Engineer: The target is ribosomal protein L23/L25 N-terminal domain-containing protein: MKKIEDNNTLLFIVDVKANKHQIKQAVKKLYDTDVAKVNTFIQPNGEKKAYVRLAPDYDALDVANEIGVI

The starting antibody Fv, numbered sequentially along its heavy chain (HC) and light chain (LC), is: VH: QVQLQQPGAELVKPGASVKVSCKASGYTSTRALFYWVKQRPGQGLEWIGRINPKYGRTNYNQKFKGKATLTVDKSSSTAYMQLSSLTSEDSAVYYCAISLRKPGKREEYWGQGTSVTVSS VL: DIVMTQSQKFMSTSVGDRVSVTCKASQNIDKKLAWYQQKPGQSPKALIYSAKNRFSGVPDRFTGSGSGTDFTLTISNVQSEDLAEYFCQQRYSLPLTFGAGTKLELK

Backbone model:
């Protein structure tokens, strides 16, 4: 599940075992996109959300369109 | 060769508005962002904001919200920056730039600048 | 806003020398740092992105280094055409911010 948030940020549901570095590297590899910051939290249902803020050189809308979310 | 054309100079009166153009040629449009920079003599460089020409989506430096409005005309590949309610503080050289992302490669091109002079 | 500090406003050098321009960020910006060159009467030219990577067409005598808060642009074998002002810019968070610049002059 992917969503564009304010502030150039994409929302992912990720493996609960994934750390911030792994998420950052996965986004870079899969979407050819540089990441500025990752914030994660585990929801009550046990799923891990990752808020991935892209570097300002990238627009989250470009990435979302390429993924097919929009 | 990517090139950005800006008008060389604009002379405007206090309180008026000015719209600065930035016509781009020669770029491919996979991932591109236009952005604008202000430079006053002796004051260095200030980032004003950016616009994605594909969607018209903007991000502004909060300092320039209400002062600058960024738009794009996709059919002519031209970005615009409108400065409103001009004061002497707005007298500066304004640059447009385009940032391009290609696989394994980054390119960035700058216009030659537009000198905006606000005079009473 | 992230403040970028270039502590030296002017630096004197000679053709053939090695010179280093420094830049300090007010917070950790990872490697999200660019360097620009601006010659008198010209627009800025992008030199370095992501702290160490040269843009296309930039001579390899320009090298960038650093991460976190402390960054350096090194110019080896300085040429007369390298006389310019050099700016760092953070690309970690909006608004993008520049250092105040360092002017490189001949002795």
């Amino acid at each position: 599940m992917k969503k564009i948030e304010d502030n150039n940020t994409l929302l992912f549901i990720v493996d609960v075992k994934a750390n911030k570095h792994q998420i950052k590297q996965a986004v870079k590899k899969l979407y050819d996109t540089d990441v500025a910051k990752v914030n994660t939290f585990i929801q009550p249902n046990g799923e891990k959300k990752a808020y991935v803020r892209l570097a300002p050189d990238y627009d989250a809308l470009d990435v979302a369109n390429e993924i097919g979310v929009i | 060769q990517v090139q950005l054309q800006q008008p060389g100079a604009e002379l405007v009166k206090p309180g008026a508005s000015v719209k600065v153009s930035c016509k781009a040629s020669g770029y491919t449009s996979t991932r591109a962002l236009f952005y604008w920079v202000k430079q006053r003599p002796g004051q260095g460089l200030e980032w004003i904001g950016r616009i994605n020409p594909k969607y018209g989506r903007t991000n502004y430096n909060q300092k320039f919200k209400g002062k600058a409005t960024l738009t794009v005309d996709k059919s002519s590949s031209t970005a615009y920056m409108q400065l409103s309610s001009l004061t002497s503080e707005d007298s500066a050289v304004y640059y447009c730039a385009i940032s391009l992302r290609k696989p394994g490669k980054r390119e960035e091109y700058w216009g030659q600048g537009t000198s905006v002079t606000v005079s009473s | 806003d992230i403040v970028m500090t270039q502590s030296q406003k002017f630096m004197s050098t000679s053709v053939g020398d090695r010179v280093s321009v420094t830049c300090k960020a007010s917070q950790n910006i990872d490697k999200k740092l660019a360097w620009y060159q601006q010659k008198p009467g010209q627009s800025p030219k992008a030199l370095i992105y992501s702290a160490k990577n040269r843009f296309s067409g930039v001579p390899d005598r320009f090298t960038g280094s650093g991460s976190g808060t402390d960054f350096t642009l090194t110019i080896s074998n300085v040429q007369s055409e390298d006389l310019a002002e050099y700016f760092c810019q953070q690309r970690y968070s909006l608004p993008l911010t520049f250092g105040a610049g360092t002017k490189l002059e001949l002795k």

Analyst: Every structure and binding effect here is computed, not measured.

Engineer: Is this binder improved by HC p.Arg31His?

Analyst: It appears not; predicted binding worsens. In CDR-H1, Arg31 hydrogen-bonds to target Thr33 and the backbone of Tyr31 and Asp32, rests against Asp62 and forms a salt bridge with Glu66. The mutant has no reliable pose, but histidine is shorter and mostly uncharged, so it probably cannot span that network.

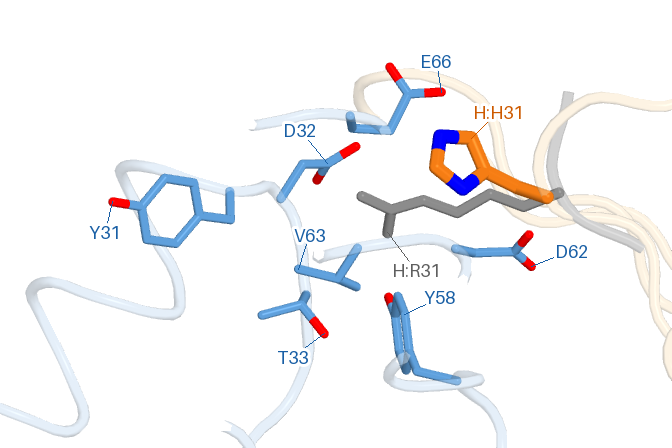
HC p.Arg31His near target Tyr31, Asp32, Thr33, Asp62 and Glu66, with the old side chain gray, the new one orange and target residues blue. Each close-up shows one of several predicted models, with close polar atoms joined by dashes; only those that persist from model to model count as bonds in the text.

Engineer: Do HC p.Arg31Phe, HC p.Arg57Leu and LC p.Ser93Phe together improve binding, or are they a liability?

Analyst: They're a predicted liability. Phenylalanine cannot supply HC Arg31's polar contacts, and leucine cannot keep the salt bridge from Arg57, in CDR-H2, to target Asp59. LC Ser93, in CDR-L3, only grazes target Arg53 and Pro56. The mutant's placement is uncertain, and no single substitution can be blamed.

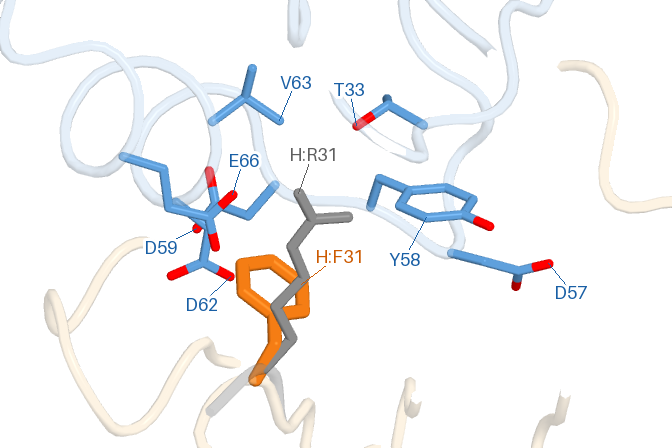
HC p.Arg31Phe, laid onto the earlier design's pose, near target Thr33, Asp62 and Glu66.

Engineer: Would the binder bind better or worse after HC p.Arg31Asn?

Analyst: Worse, the prediction says, again without a trustworthy pose. Asparagine can hydrogen-bond, but lacks the reach and charge that pair arginine with target Glu66. Polarity alone seems insufficient, and the starting sequence remains the working design.

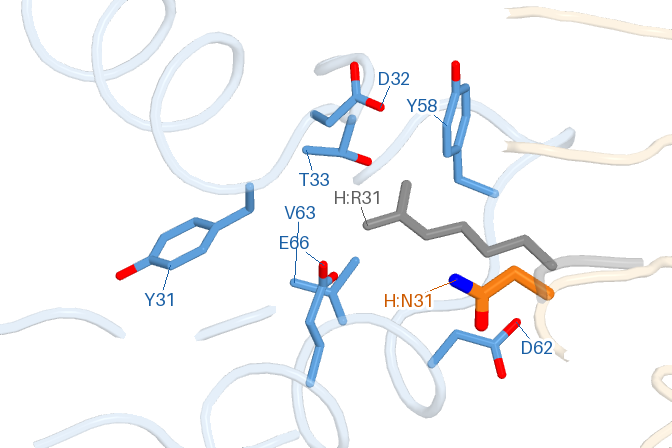
HC p.Arg31Asn near target Tyr31, Asp32, Thr33 and Glu66.

Engineer: Is this binder improved by LC p.Leu94Phe?

Analyst: It appears so in the prediction. Leu94 in CDR-L3 lies against target Pro56, and phenylalanine keeps that contact while reaching Asn8 in another loop. HC Arg50 also gains packing and a salt bridge with target Asp59. The broader ring plausibly fills this edge better, and the mutant becomes the working design.

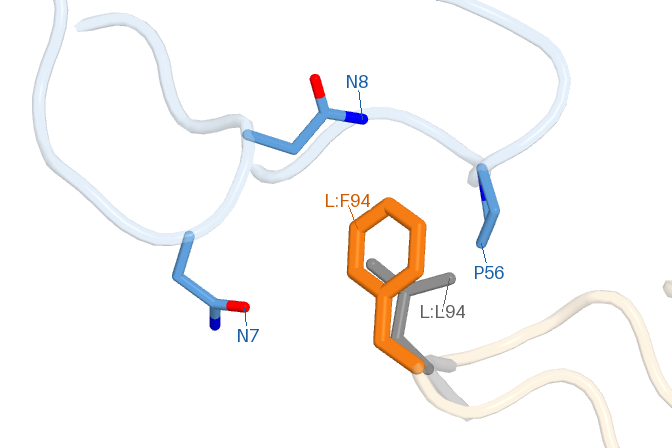
LC p.Leu94Phe near target Asn7, Asn8 and Pro56.

Engineer: Does LC p.Tyr92Asp improve binding, or is it a liability?

Analyst: Neither; it's predicted to be neutral. Tyr92, also in CDR-L3, sits against target Ala36 and hydrogen-bonds through its backbone to Arg53, both strand residues. Aspartate only skims them, which suggests those contacts contribute little. The working design keeps tyrosine.

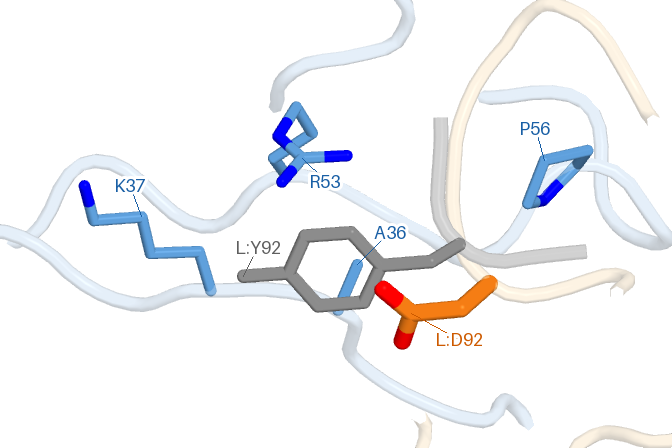
LC p.Tyr92Asp near target Ala36, Lys37, Arg53 and Pro56.

Engineer: Would the binder bind better or worse after LC p.Tyr92Phe?

Analyst: Neither, it should be similar by the prediction. The ring still meets target Ala36, although the backbone hydrogen bond to Arg53 drops out. This position seems to need neither the hydroxyl nor, judging by aspartate, the ring. Tyrosine stays.

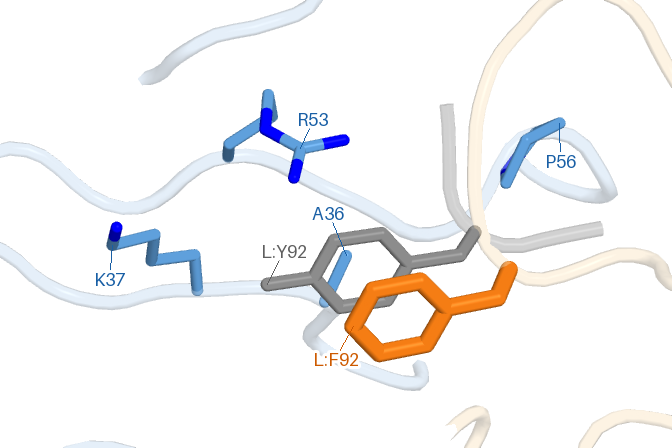
LC p.Tyr92Phe near target Ala36 and Arg53.

Engineer: Is this binder improved by HC p.Leu33Phe, HC p.Lys54Tyr and LC p.Ser50Leu together?

Analyst: It appears not; predicted binding worsens sharply. HC Leu33 in CDR-H1 nestles against target Tyr58, HC Lys54 in CDR-H2 forms a salt bridge with Asp62, and LC Ser50 in CDR-L2 just brushes Asp34. No dependable pose emerges. Larger side chains might crowd the interface, but this mutant cannot show which is responsible.

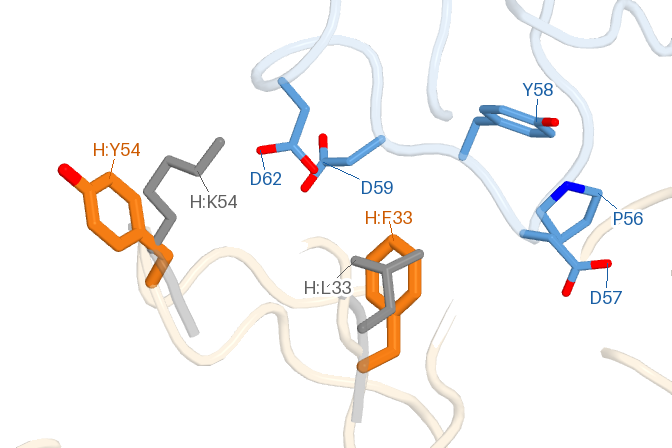
HC p.Leu33Phe and HC p.Lys54Tyr near target Asp57, Tyr58 and Asp62.

Engineer: Do LC p.Lys31Asn, LC p.Lys32Asn and LC p.Ser93Glu improve binding, or are they a liability?

Analyst: Neither; the set is computed to be neutral. In CDR-L1, position 31 has no lasting contact either way. Lys32 forms a salt bridge with target Asp34, hydrogen-bonds to the Val35 backbone and leans on Ala55, whereas asparagine keeps only a faint touch on Ala55. LC Glu93 remains as marginal as serine. The lysine's contacts look dispensable, unless another substitution compensates. None is carried forward from this mutant.

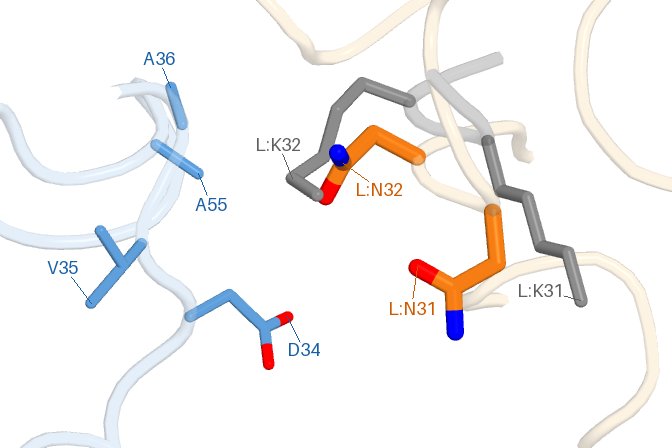
LC p.Lys32Asn and LC p.Lys31Asn near target Asp34, Val35 and Ala55.

Engineer: Would the binder bind better or worse after HC p.Tyr55Arg?

Analyst: Neither, similar binding is expected. Tyr55 in CDR-H2 covers Leu61 and Asp62 on a target helix. Arginine keeps the Leu61 contact, presumably through its hydrocarbon stem, but forms no salt bridge. Adding positive charge near an acidic patch is evidently no guarantee of a gain, and tyrosine stays.

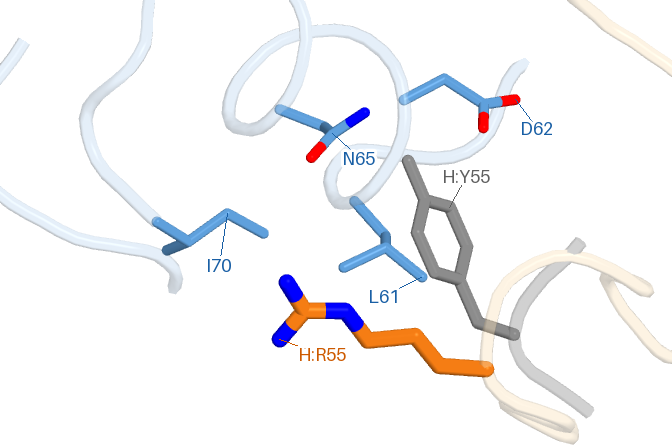
HC p.Tyr55Arg near target Leu61, Asp62 and Asn65.

Engineer: Is this binder improved by HC p.Lys54Tyr alone?

Analyst: It appears not; nothing much changes in predicted binding. The salt bridge to target Asp62 disappears and tyrosine finds no steady partner, so that bridge seems optional. The earlier collapse therefore more likely involves HC p.Leu33Phe, LC p.Ser50Leu or the combination. The working design keeps lysine.

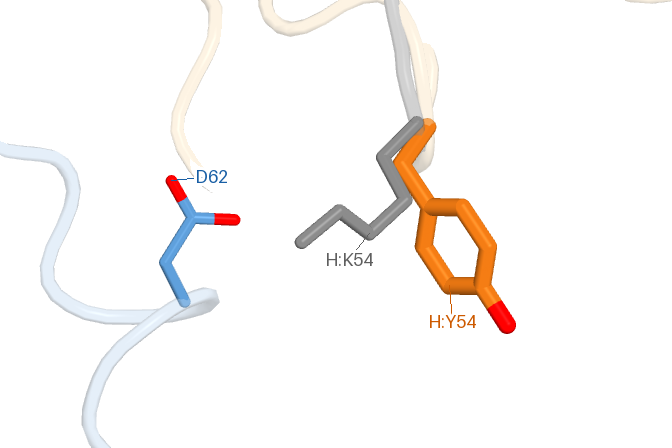
HC p.Lys54Tyr near target Asp62.

Engineer: Does HC p.Arg101His improve binding, or is it a liability?

Analyst: It improves predicted binding. Arg101 in CDR-H3 forms a salt bridge with target Asp32 and both hydrogen-bonds to and lies against Tyr58. Histidine simply packs against both residues. A compact ring may fit with less loss of flexibility, though the contacts alone don't explain the gain. His101 joins the working design.

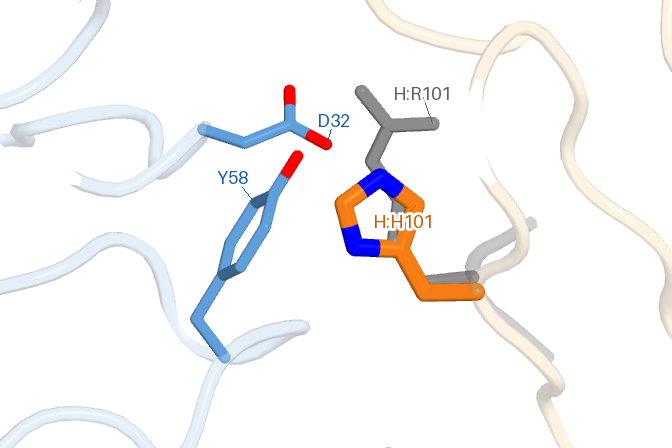
HC p.Arg101His near target Asp32 and Tyr58.

Engineer: Would the binder bind better or worse after HC p.Arg31Val, HC p.His101Arg and LC p.Ser93Tyr?

Analyst: Far worse, by the prediction. HC Val31 loses arginine's hydrogen bonds and salt bridge, scarcely reaching target Asp62 and Glu66. Restoring HC Arg101 keeps the Tyr58 contact but drops Asp32. LC Tyr93 settles against target Arg53, while LC Asp30 and Lys32 gain salt bridges to target Lys24 and Asp34, with Lys32 also near the like-charged Lys24. Both HC substitutions remove residues favored in single mutants, so both probably contribute.

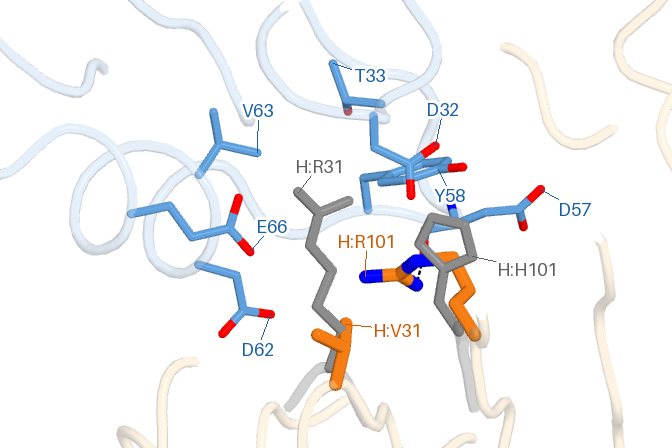
HC p.Arg31Val and HC p.His101Arg near target Asp32, Tyr58, Asp62 and Glu66.

Engineer: Is this binder improved by LC p.Arg91Lys?

Analyst: It appears not; predicted binding is about the same. Arg91 in CDR-L3 packs against target Asp57 and forms a salt bridge with it, and lysine keeps only the packing. LC Asp30 and Lys32 again pair with target Lys24 and Asp34, with the same like-charge approach. These shifts may offset one another, and arginine stays.

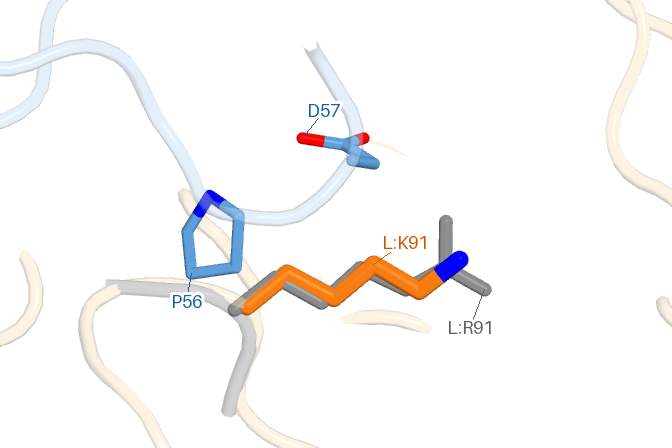
LC p.Arg91Lys near target Pro56 and Asp57.

Engineer: Do HC p.Arg57Thr, HC p.Ser99Leu and LC p.Ser93Glu improve binding, or are they a liability?

Analyst: Together they improve predicted binding. HC Thr57 gives up the salt bridge to target Asp59 but stays against Leu61, and HC Arg50 still pairs with Asp59. In CDR-H3, Ser99 has no steady contact, whereas leucine reaches target Asp57. LC Glu93 still only grazes target Arg53 and Pro56, and HC His101 loses its contact with Asp32. Fuller packing around Asp57 is a plausible reason, but no substitution is isolated. All three enter the working design.

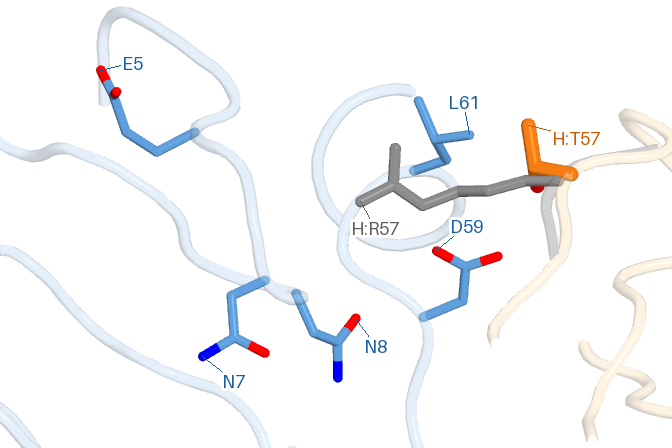
HC p.Arg57Thr near target Asn8, Asp59 and Leu61.

Engineer: On this working design, would the binder bind better or worse after LC p.Arg91Lys?

Analyst: Neither, it's modelled as similar. This time lysine keeps both the packing and the salt bridge with target Asp57. HC Tyr35 gains packing and a hydrogen bond there, LC Lys32 meets target Asp34, and HC Arg106 loses its hydrogen bond to Tyr58. Either positive side chain seems adequate, so arginine remains.

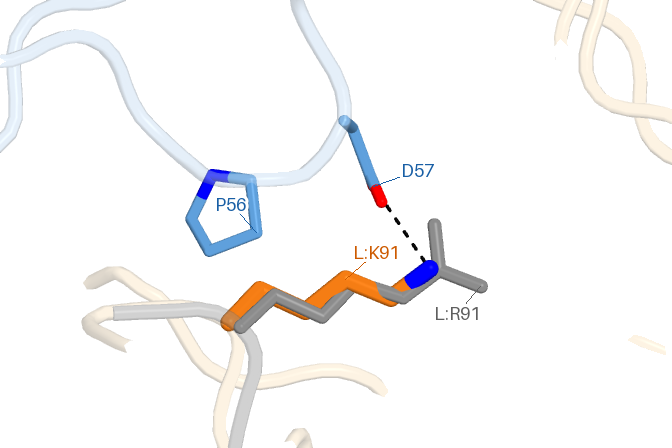
LC p.Arg91Lys beside target Pro56 and Asp57.

Engineer: Is this binder improved by HC p.Ser29His, LC p.Phe55Tyr and LC p.Arg91Lys together?

Analyst: It appears not; the prediction hardly moves. HC position 29 in CDR-H1 and LC position 55 in CDR-L2 make no steady target contact before or after. LC Lys91 again holds target Asp57, HC Tyr35 hydrogen-bonds to it, and LC Lys32 pairs with Asp34, while HC Arg106 loses its hydrogen bond to Tyr58. That resembles the lysine mutant alone, and the working design is unchanged.

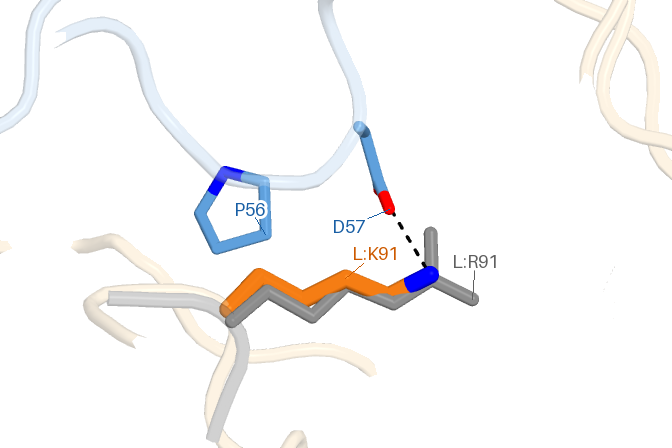
LC p.Arg91Lys with target Pro56 and Asp57.

Engineer: Which design comes out best overall?

Analyst: The one carrying HC p.Arg57Thr, p.Ser99Leu and p.Arg101His with LC p.Ser93Glu and p.Leu94Phe. It is predicted to bind far better than the start, with a confidently modelled interface. Its sequence is: VH: QVQLQQPGAELVKPGASVKVSCKASGYTSTRALFYWVKQRPGQGLEWIGRINPKYGTTNYNQKFKGKATLTVDKSSSTAYMQLSSLTSEDSAVYYCAILLHKPGKREEYWGQGTSVTVSS VL: DIVMTQSQKFMSTSVGDRVSVTCKASQNIDKKLAWYQQKPGQSPKALIYSAKNRFSGVPDRFTGSGSGTDFTLTISNVQSEDLAEYFCQQRYEFPLTFGAGTKLELK

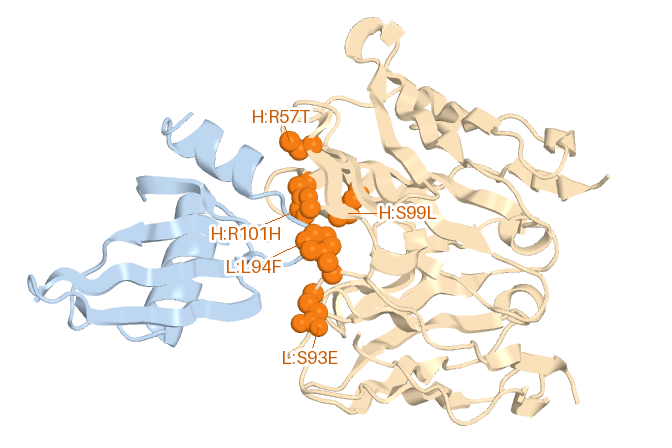
The whole final complex, with the target pale blue, the binder pale orange and side chains that differ from the start as orange spheres.

Engineer: What does this target want from a binder?

Analyst: The predictions favor a long, positive hydrogen-bond donor at HC 31, linking target Tyr31, Asp32 and Thr33 to Glu66. Every mutant that replaces this arginine fares worse.

They also favor close packing around the target loop from Pro56 to Asp59. LC Phe94 and Leu96 cover Pro56, HC Leu33 and His101 meet Tyr58, and HC Leu99 lies against Asp57. Positive partners suit the loop's acids: HC Arg106 and either arginine or lysine at LC 91 for Asp57, and HC Arg50 for Asp59. HC Asn52 hydrogen-bonds to Asp59 and Asp62, though it is untested, like HC Arg50, HC Arg106 and LC Leu96.

HC 54, HC 55 and LC 92 tolerate the substitutions tried, and a salt bridge is not always worth keeping, as HC 101 shows. The predictions argue against shortening or neutralizing HC Arg31, and against enlarging HC 33 and LC 50 together, although that warning rests on a combined mutant.